Client: How does a binder cover a patch where aromatic and aliphatic side chains lie beside acidic ones? Burying the oily groups is favorable, but stripping water from a carboxylate is costly. My target is a DUF2442 domain-containing protein from Bacteroidota, and my binder is a nanobody.

Target sequence: MFPKITTAIPKPDYKLEIEFDNKIWKEFSVLPYLNYPVFQPLKDTSFFNKIIVKYDTVVWGKEEIIDFDPFTLWTESTEISKKSATT

Starting nanobody: EVQLVESGGRLVRTGGSLRLSCAASGLTFGPPMMSWFRQAPGKEREVVADILRGSGNTWHADFVKGRFTISRDNAKNTVYLQMNSLKPEDTAVYYCARLVLEGGEPYLHWGQGTQVTVSS

Computed backbone of the complex, before any changes:
């Protein structure tokens, strides 16, 4: 069992800041995945920025054509500090 | 230990059809992406098709578009490649691959390959 995603914020340089339902924030890099053809639409930053949280993960595209495995997002992201009460 | 086992490669005539299978075993969670690659003699391995575990979205190389279709059965951790309208230039060893996400840069883990030979 691992925490569920509640928020995802696209950041510069193909990074995501992800909030989980245990209130932990993590940073995930999409950059290495852009070497694989099915992920290559994310190279377009306007497309990358239109991220949606759905199905306990992140998805992109009108027909939800790109997603990541939720377990990968939890295990491969790095915990970060986030100011929640002051912003 | 995770194993990828391809099957279904054989000799077929030009214009024929063939279905390849790749079963993944030893996985607790299915891989986020699986792919088919091929390698013809004297050539580099080239990607044929990808499929995402979650959305099921696919990508096919232009040289197989309309002829080959990748599909999956997530319950069995198995992917398939339906190959129609086969040509002699499709002759190659076909490899299944899964995307590995172990604490670092993603990389591909390969199966043993299955030989497809398309005769005139």
């Amino acid at each position: 069992m691992f925490p569920k995603i509640t928020t995802a914020i696209p950041k510069p340089d193909y990074k995501l800041e992800i909030e989980f339902d245990n209130k932990i924030w993590k940073e995930f890099s999409v950059l290495p995945y852009l070497n694989y053809p099915v992920f290559q639409p994310l190279k377009d930053t306007s497309f990358f920025n239109k991220i949606i949280v759905k199905y306990d993960t992140v998805v992109w595209g009108k027909e939800e054509i790109i997603d990541f495995d939720p377990f990968t997002l939890w295990t491969e992201s790095t915990e970060i500090s986030k100011k929640s009460a002051t912003t | 230990e995770v194993q990828l086992v391809e099957s279904g490669g054989r000799l077929v005539r030009t214009g024929g059809s063939l279905r390849l299978s790749c079963a993944a075993s030893g996985l607790t969670f299915g891989p986020p992406m699986m792919s088919w690659f091929r390698q013809a003699p004297g050539k580099e391995r080239e990607v044929v098709a990808d499929i995402l575990r979650g959305s099921g979205n696919t990508w096919h190389a232009d040289f197989v578009k309309g002829r080959f279709t990748i599909s999956r059965d997530n319950a069995k951790n198995t992917v398939y490649l339906q190959m129609n309208s086969l040509k002699p230039e499709d002759t190659a060893v076909y490899y299944c691959a899964r995307l590995v996400l172990e604490g670092g840069e993603p990389y591909l883990h390969w199966g043993q390959g299955t030989q497809v030979t398309v005769s005139s």

Consultant: Every structure and binding outcome here comes from computation rather than measurement. Numbering runs sequentially along each chain, with no antibody scheme. Each design is made from, and compared with, the best so far, which I call the incumbent.

Client: What does W59->L do in CDR2?

Consultant: It ranks far lower. Binder W59 rests against target P37 and V38, and the leucine design has no reliable pose. Leucine probably cannot cover that nonpolar stretch of helix as the broad indole ring does.

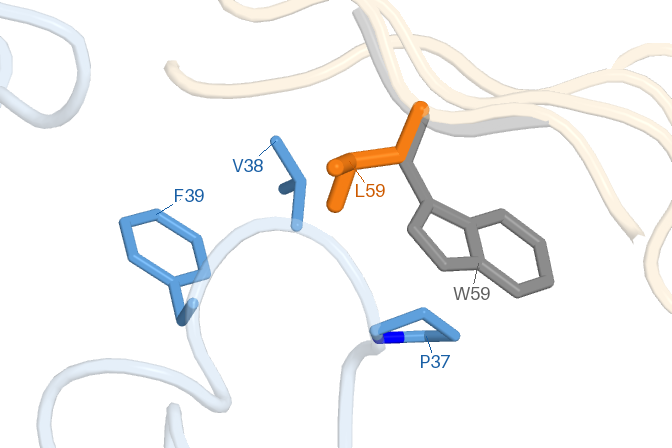
W59->L is overlaid on the earlier pose, with the old side chain gray, the new one orange, and target P37, V38 and F39 blue. Dashes in these pictures mark polar contacts in a single prediction; the discussion ignores those that don't recur across predictions.

Client: And F29->L, in CDR1?

Consultant: That ranks about level, so the start remains the incumbent. Binder F29 meets target F2 and F71, whereas leucine makes no consistent contact. This aromatic contact appears to contribute little.

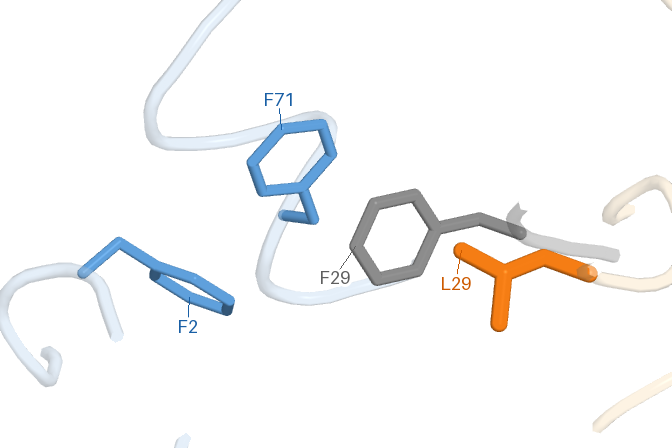
F29->L is shown with target F2 and F71.

Client: How about M33->Y/L108->Y, in CDR1 and CDR3?

Consultant: The pair ranks far lower. Both original residues lie against target Y36, and M33 also touches target V38. Two bulky rings may crowd that spot, but the design cannot be placed confidently, and neither mutation is isolated.

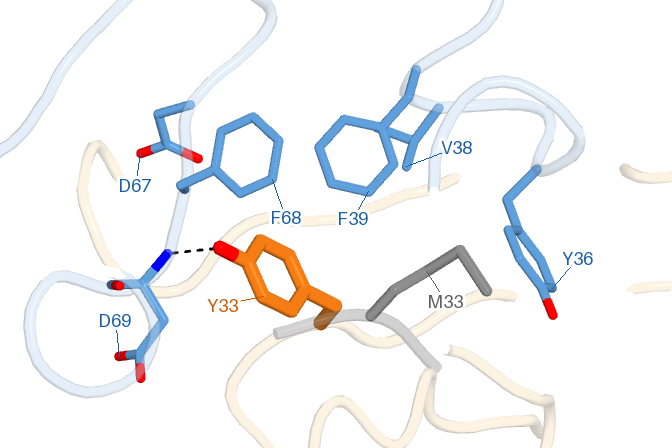
M33->Y appears with target Y36, V38, F39 and D67 to D69.

Client: What comes of L52->R/N57->V/W59->I?

Consultant: This design ranks far lower. In the incumbent, L52 covers target V38 and F39, N57 hydrogen-bonds to the target's I65 backbone, and W59 covers target P37 and V38. No dependable pose emerges. Buried charge, a missing polar group and the lost ring could each contribute.

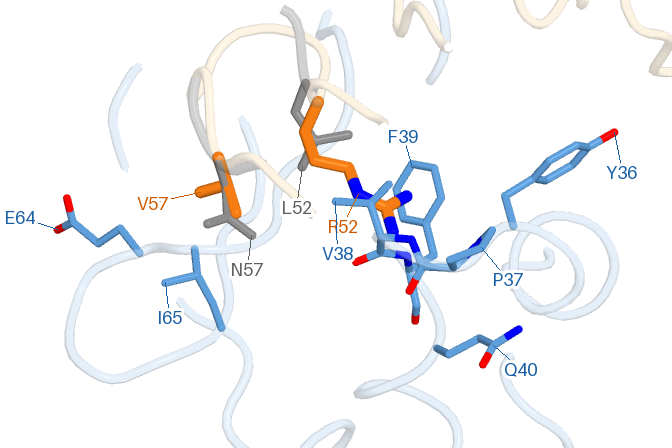
L52->R/N57->V is overlaid on the earlier pose near target V38, F39, E64 and I65.

Client: And F29->I/D50->P/L108->Q?

Consultant: It too ranks far lower, with its placement unresolved. F29 originally touches target F2 and F71, D50 hydrogen-bonds to the target's V38 backbone, and L108 meets target Y36. Proline cannot supply that bond, and glutamine is more polar than leucine, though the effects cannot be separated.

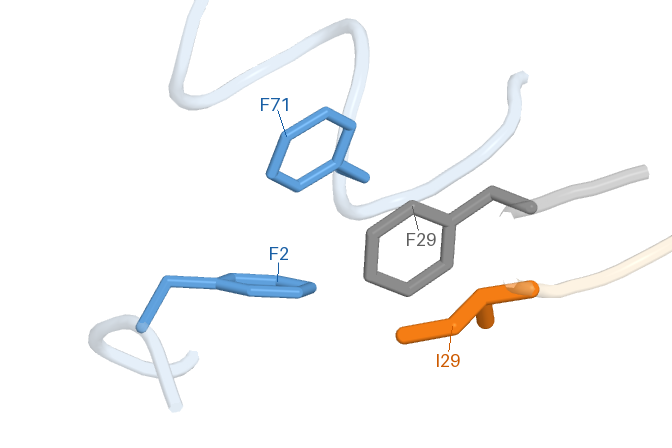
F29->I is laid onto the earlier pose beside target F2 and F71.

Client: What about N57->D alone?

Consultant: It ranks far lower. Binder N57 lies against target I65 and hydrogen-bonds to its backbone, while the aspartate design has no trustworthy pose. Size hardly changes, so I suspect repulsion from target E64 and D67, along with the loss of a hydrogen-bond donor.

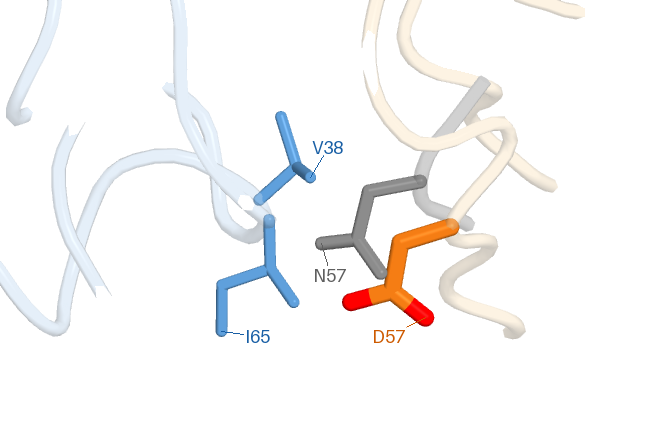
N57->D is shown with target V38 and I65.

Client: How does W59->Y/G103->K fare?

Consultant: It ranks lower. Tyrosine offers target P37 and V38 a smaller ring, and lysine may reshape CDR3 where the G103 backbone hydrogen-bonds to target E76. Both ideas are tentative, because the new pose is uncertain.

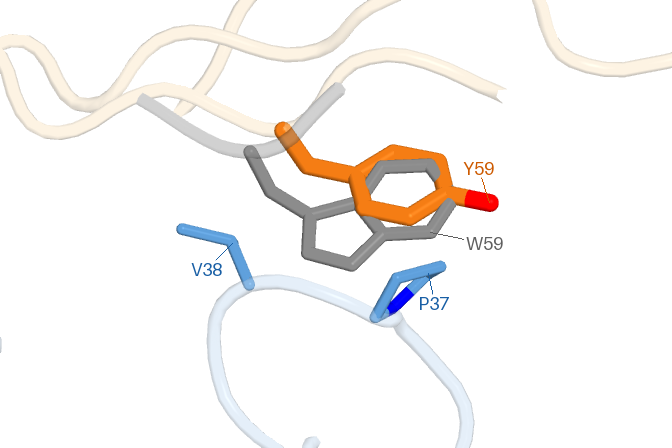
W59->Y appears beside target P37 and V38.

Client: And D50->N/L99->V?

Consultant: Together they rank far lower. D50 bonds to the target's V38 backbone, and L99 in CDR3 nestles against target Y33 and Y36. Asparagine may alter the bonding and valine may fall short of the rings, but there is no reliable pose to check.

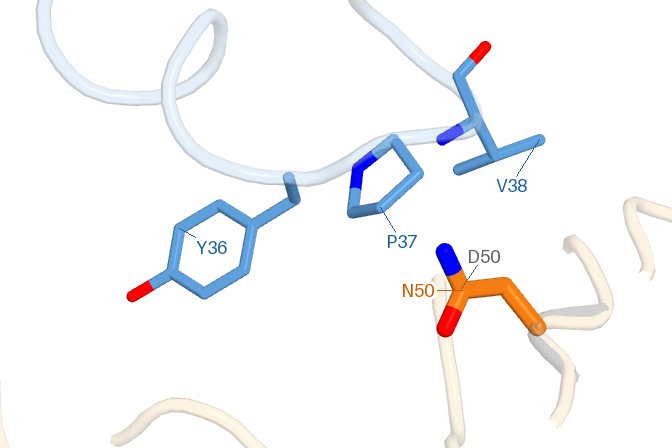
D50->N is overlaid on the earlier pose with target Y36, P37 and V38.

Client: What happens with S55->Y/G104->N?

Consultant: The design ranks lower. Binder S55 hydrogen-bonds with target I65 and D67, and the G104 backbone with target E76. Larger side chains might disturb these close approaches, although the new contacts cannot be assigned.

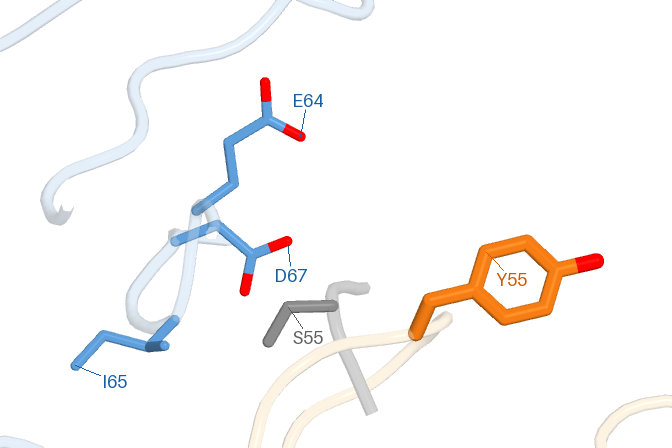
S55->Y is laid onto the earlier pose near target E64, I65 and D67.

Client: And E102->D/G103->I, in CDR3?

Consultant: That ranks far lower and yields no convincing pose. E102 only grazes target E76, while G103 bonds to it through the backbone. Branched isoleucine may resist a loop shape that glycine allows, though aspartate could also matter.

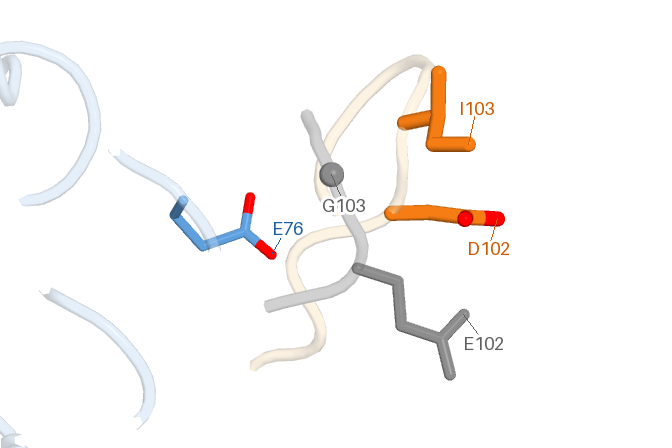
E102->D/G103->I is overlaid on the earlier pose beside target E76.

Client: Where does G54->S/L101->F land?

Consultant: It ranks about the same and is not kept. In CDR2, G54 skims target D67, and serine merely brushes D67 through P70. In CDR3, L101 touches target Y33, T72 and E76, and phenylalanine keeps Y33 and E76. Neither seems to add a substantial interaction.

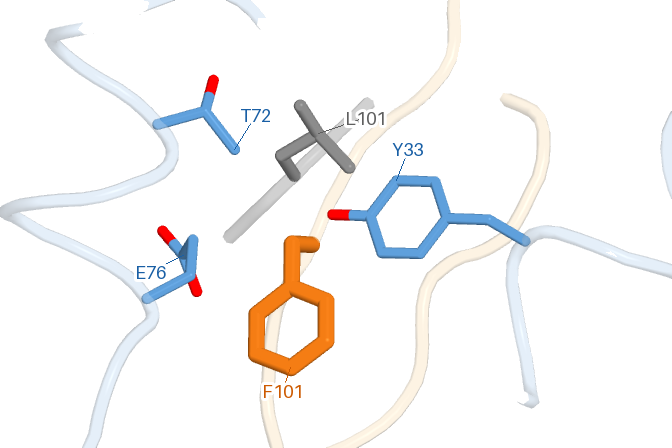
L101->F is shown with target Y33, T72 and E76.

Client: And G54->V/L101->R?

Consultant: This ranks higher and becomes the incumbent. V54 settles against target D67 and D69, while R101 keeps contact with target Y33 and forms a salt bridge with E76. Elsewhere, binder N57 gains target E64, and binder E105 leaves target P32. Added packing, complementary charge or both could explain the gain.

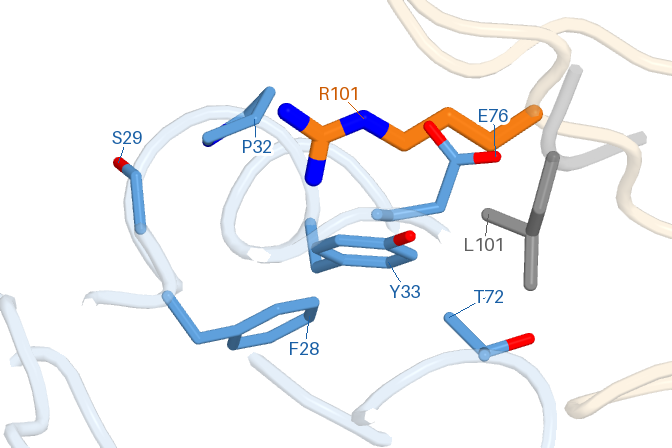
L101->R appears with target F28, Y33, T72 and E76.

Client: What does E102->R/G103->R do?

Consultant: It ranks far lower. The incumbent's E102 scarcely reaches target E76, its G103 backbone bonds there, and the new design cannot be positioned reliably. Positive charge near an acid is apparently not enough. Every design replacing G103 ranks lower, suggesting that loop shape matters, though each carries a second mutation.

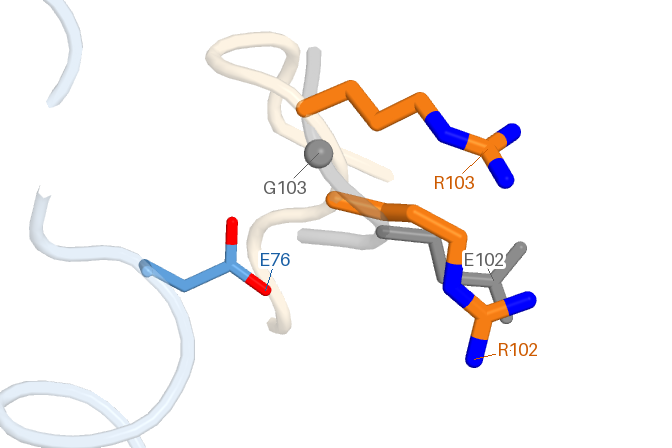
E102->R/G103->R is shown with target E76.

Client: How about R53->V/N57->Y/R101->H?

Consultant: The design ranks higher, and all three mutations carry forward. Binder position 53 makes no lasting contact either way. Y57 gives up asparagine's backbone bond but lies across target V38, I65 and I66. H101 trades the salt bridge for a hydrogen bond to target Y33, fitting among F28, Y33, T72 and E76. Some contacts go: binder V54 with target D69, S55 packing with target I65, and a P106 backbone bond to target Y36. Better coverage of nonpolar surface plausibly outweighs these losses, but no single mutation can take the credit.

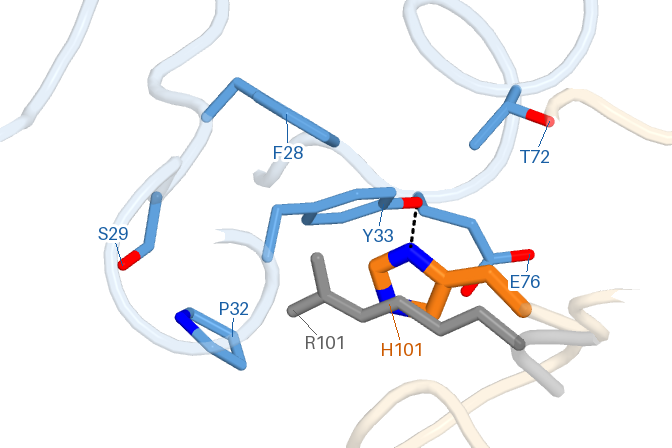
R101->H appears among target F28, Y33, T72 and E76.

Client: And F29->E/P32->F/H101->F?

Consultant: It ranks lower, so the incumbent stays. E29 still touches target F71. Binder P32 hardly reaches the target, whereas F32 meets target Y33, F39, F68 and D69. However, F101 loses target F28 and the hydrogen bond to Y33, and binder G103 loses its bond to target E76. Those losses, or a charge beside F71, may cost more than the new packing returns.

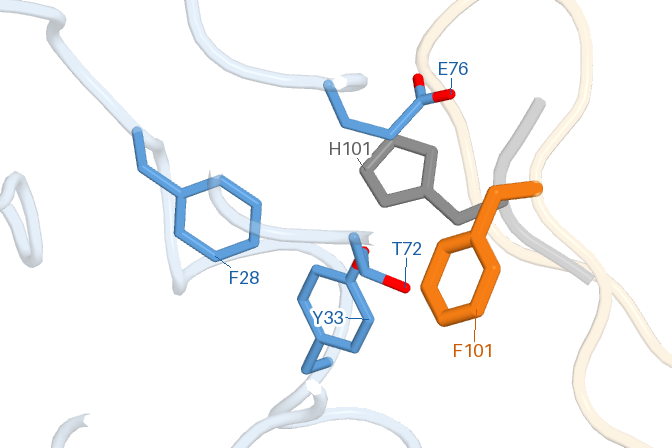
H101->F is shown with target F28, Y33, T72 and E76.

Client: What about V54->R?

Consultant: It ranks far higher and takes over as the incumbent. Valine simply rests against target D67. Arginine forms a salt bridge with it, reaches target P70 and hydrogen-bonds to the target's Y55 backbone. Binder S55 regains packing with target I65 while losing its backbone bond to D67. This mutation stands alone, so the gain is its own, probably because a long, positive side chain suits this acidic loop.

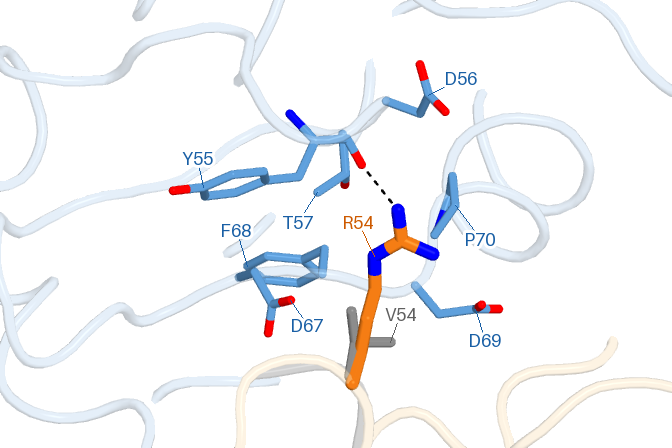
V54->R appears with target Y55, D56, D67, D69 and P70.

Client: Which design is best overall?

Consultant: The one carrying R53->V/G54->R/N57->Y/L101->H. It ranks far higher than the start, and its interface is predicted with confidence.

Its sequence: EVQLVESGGRLVRTGGSLRLSCAASGLTFGPPMMSWFRQAPGKEREVVADILVRSGYTWHADFVKGRFTISRDNAKNTVYLQMNSLKPEDTAVYYCARLVHEGGEPYLHWGQGTQVTVSS

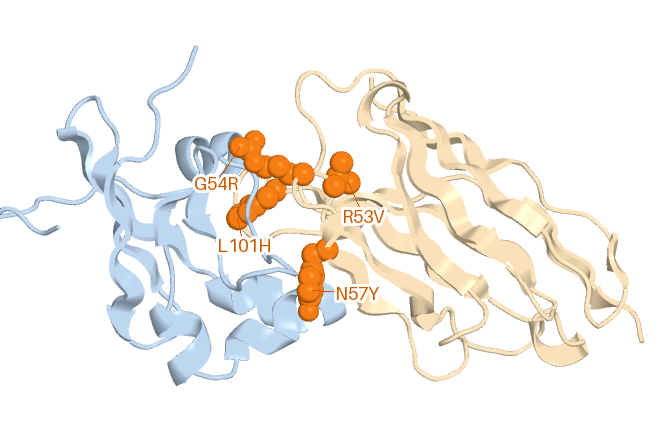
The whole complex shows the target in pale blue and the binder in pale orange, with side chains that differ from the start as orange spheres.

Client: So what does this target want from a binder?

Consultant: The predictions favor a nonpolar center with well-placed polar partners around it. Binder W59 supplies a broad ring over target P37 and V38, while binder M33, L52, L99, P106 and L108 cover the target surface around Y33, Y36, V38 and F39. They favor an aromatic at binder position 57 against target I65 and I66, and a hydrogen-bonding ring at 101 beside target Y33, though both arrive together. The clearest single gain is arginine at 54, facing target D67.

They also favor keeping binder D50, S55 and G103 for their hydrogen bonds, while position 29 tolerates leucine. Avoid shrinking W59 or putting an acid at 57. On the weaker evidence of combined mutations, also avoid tyrosines at 33 and 108 and replacements for the CDR3 glycines.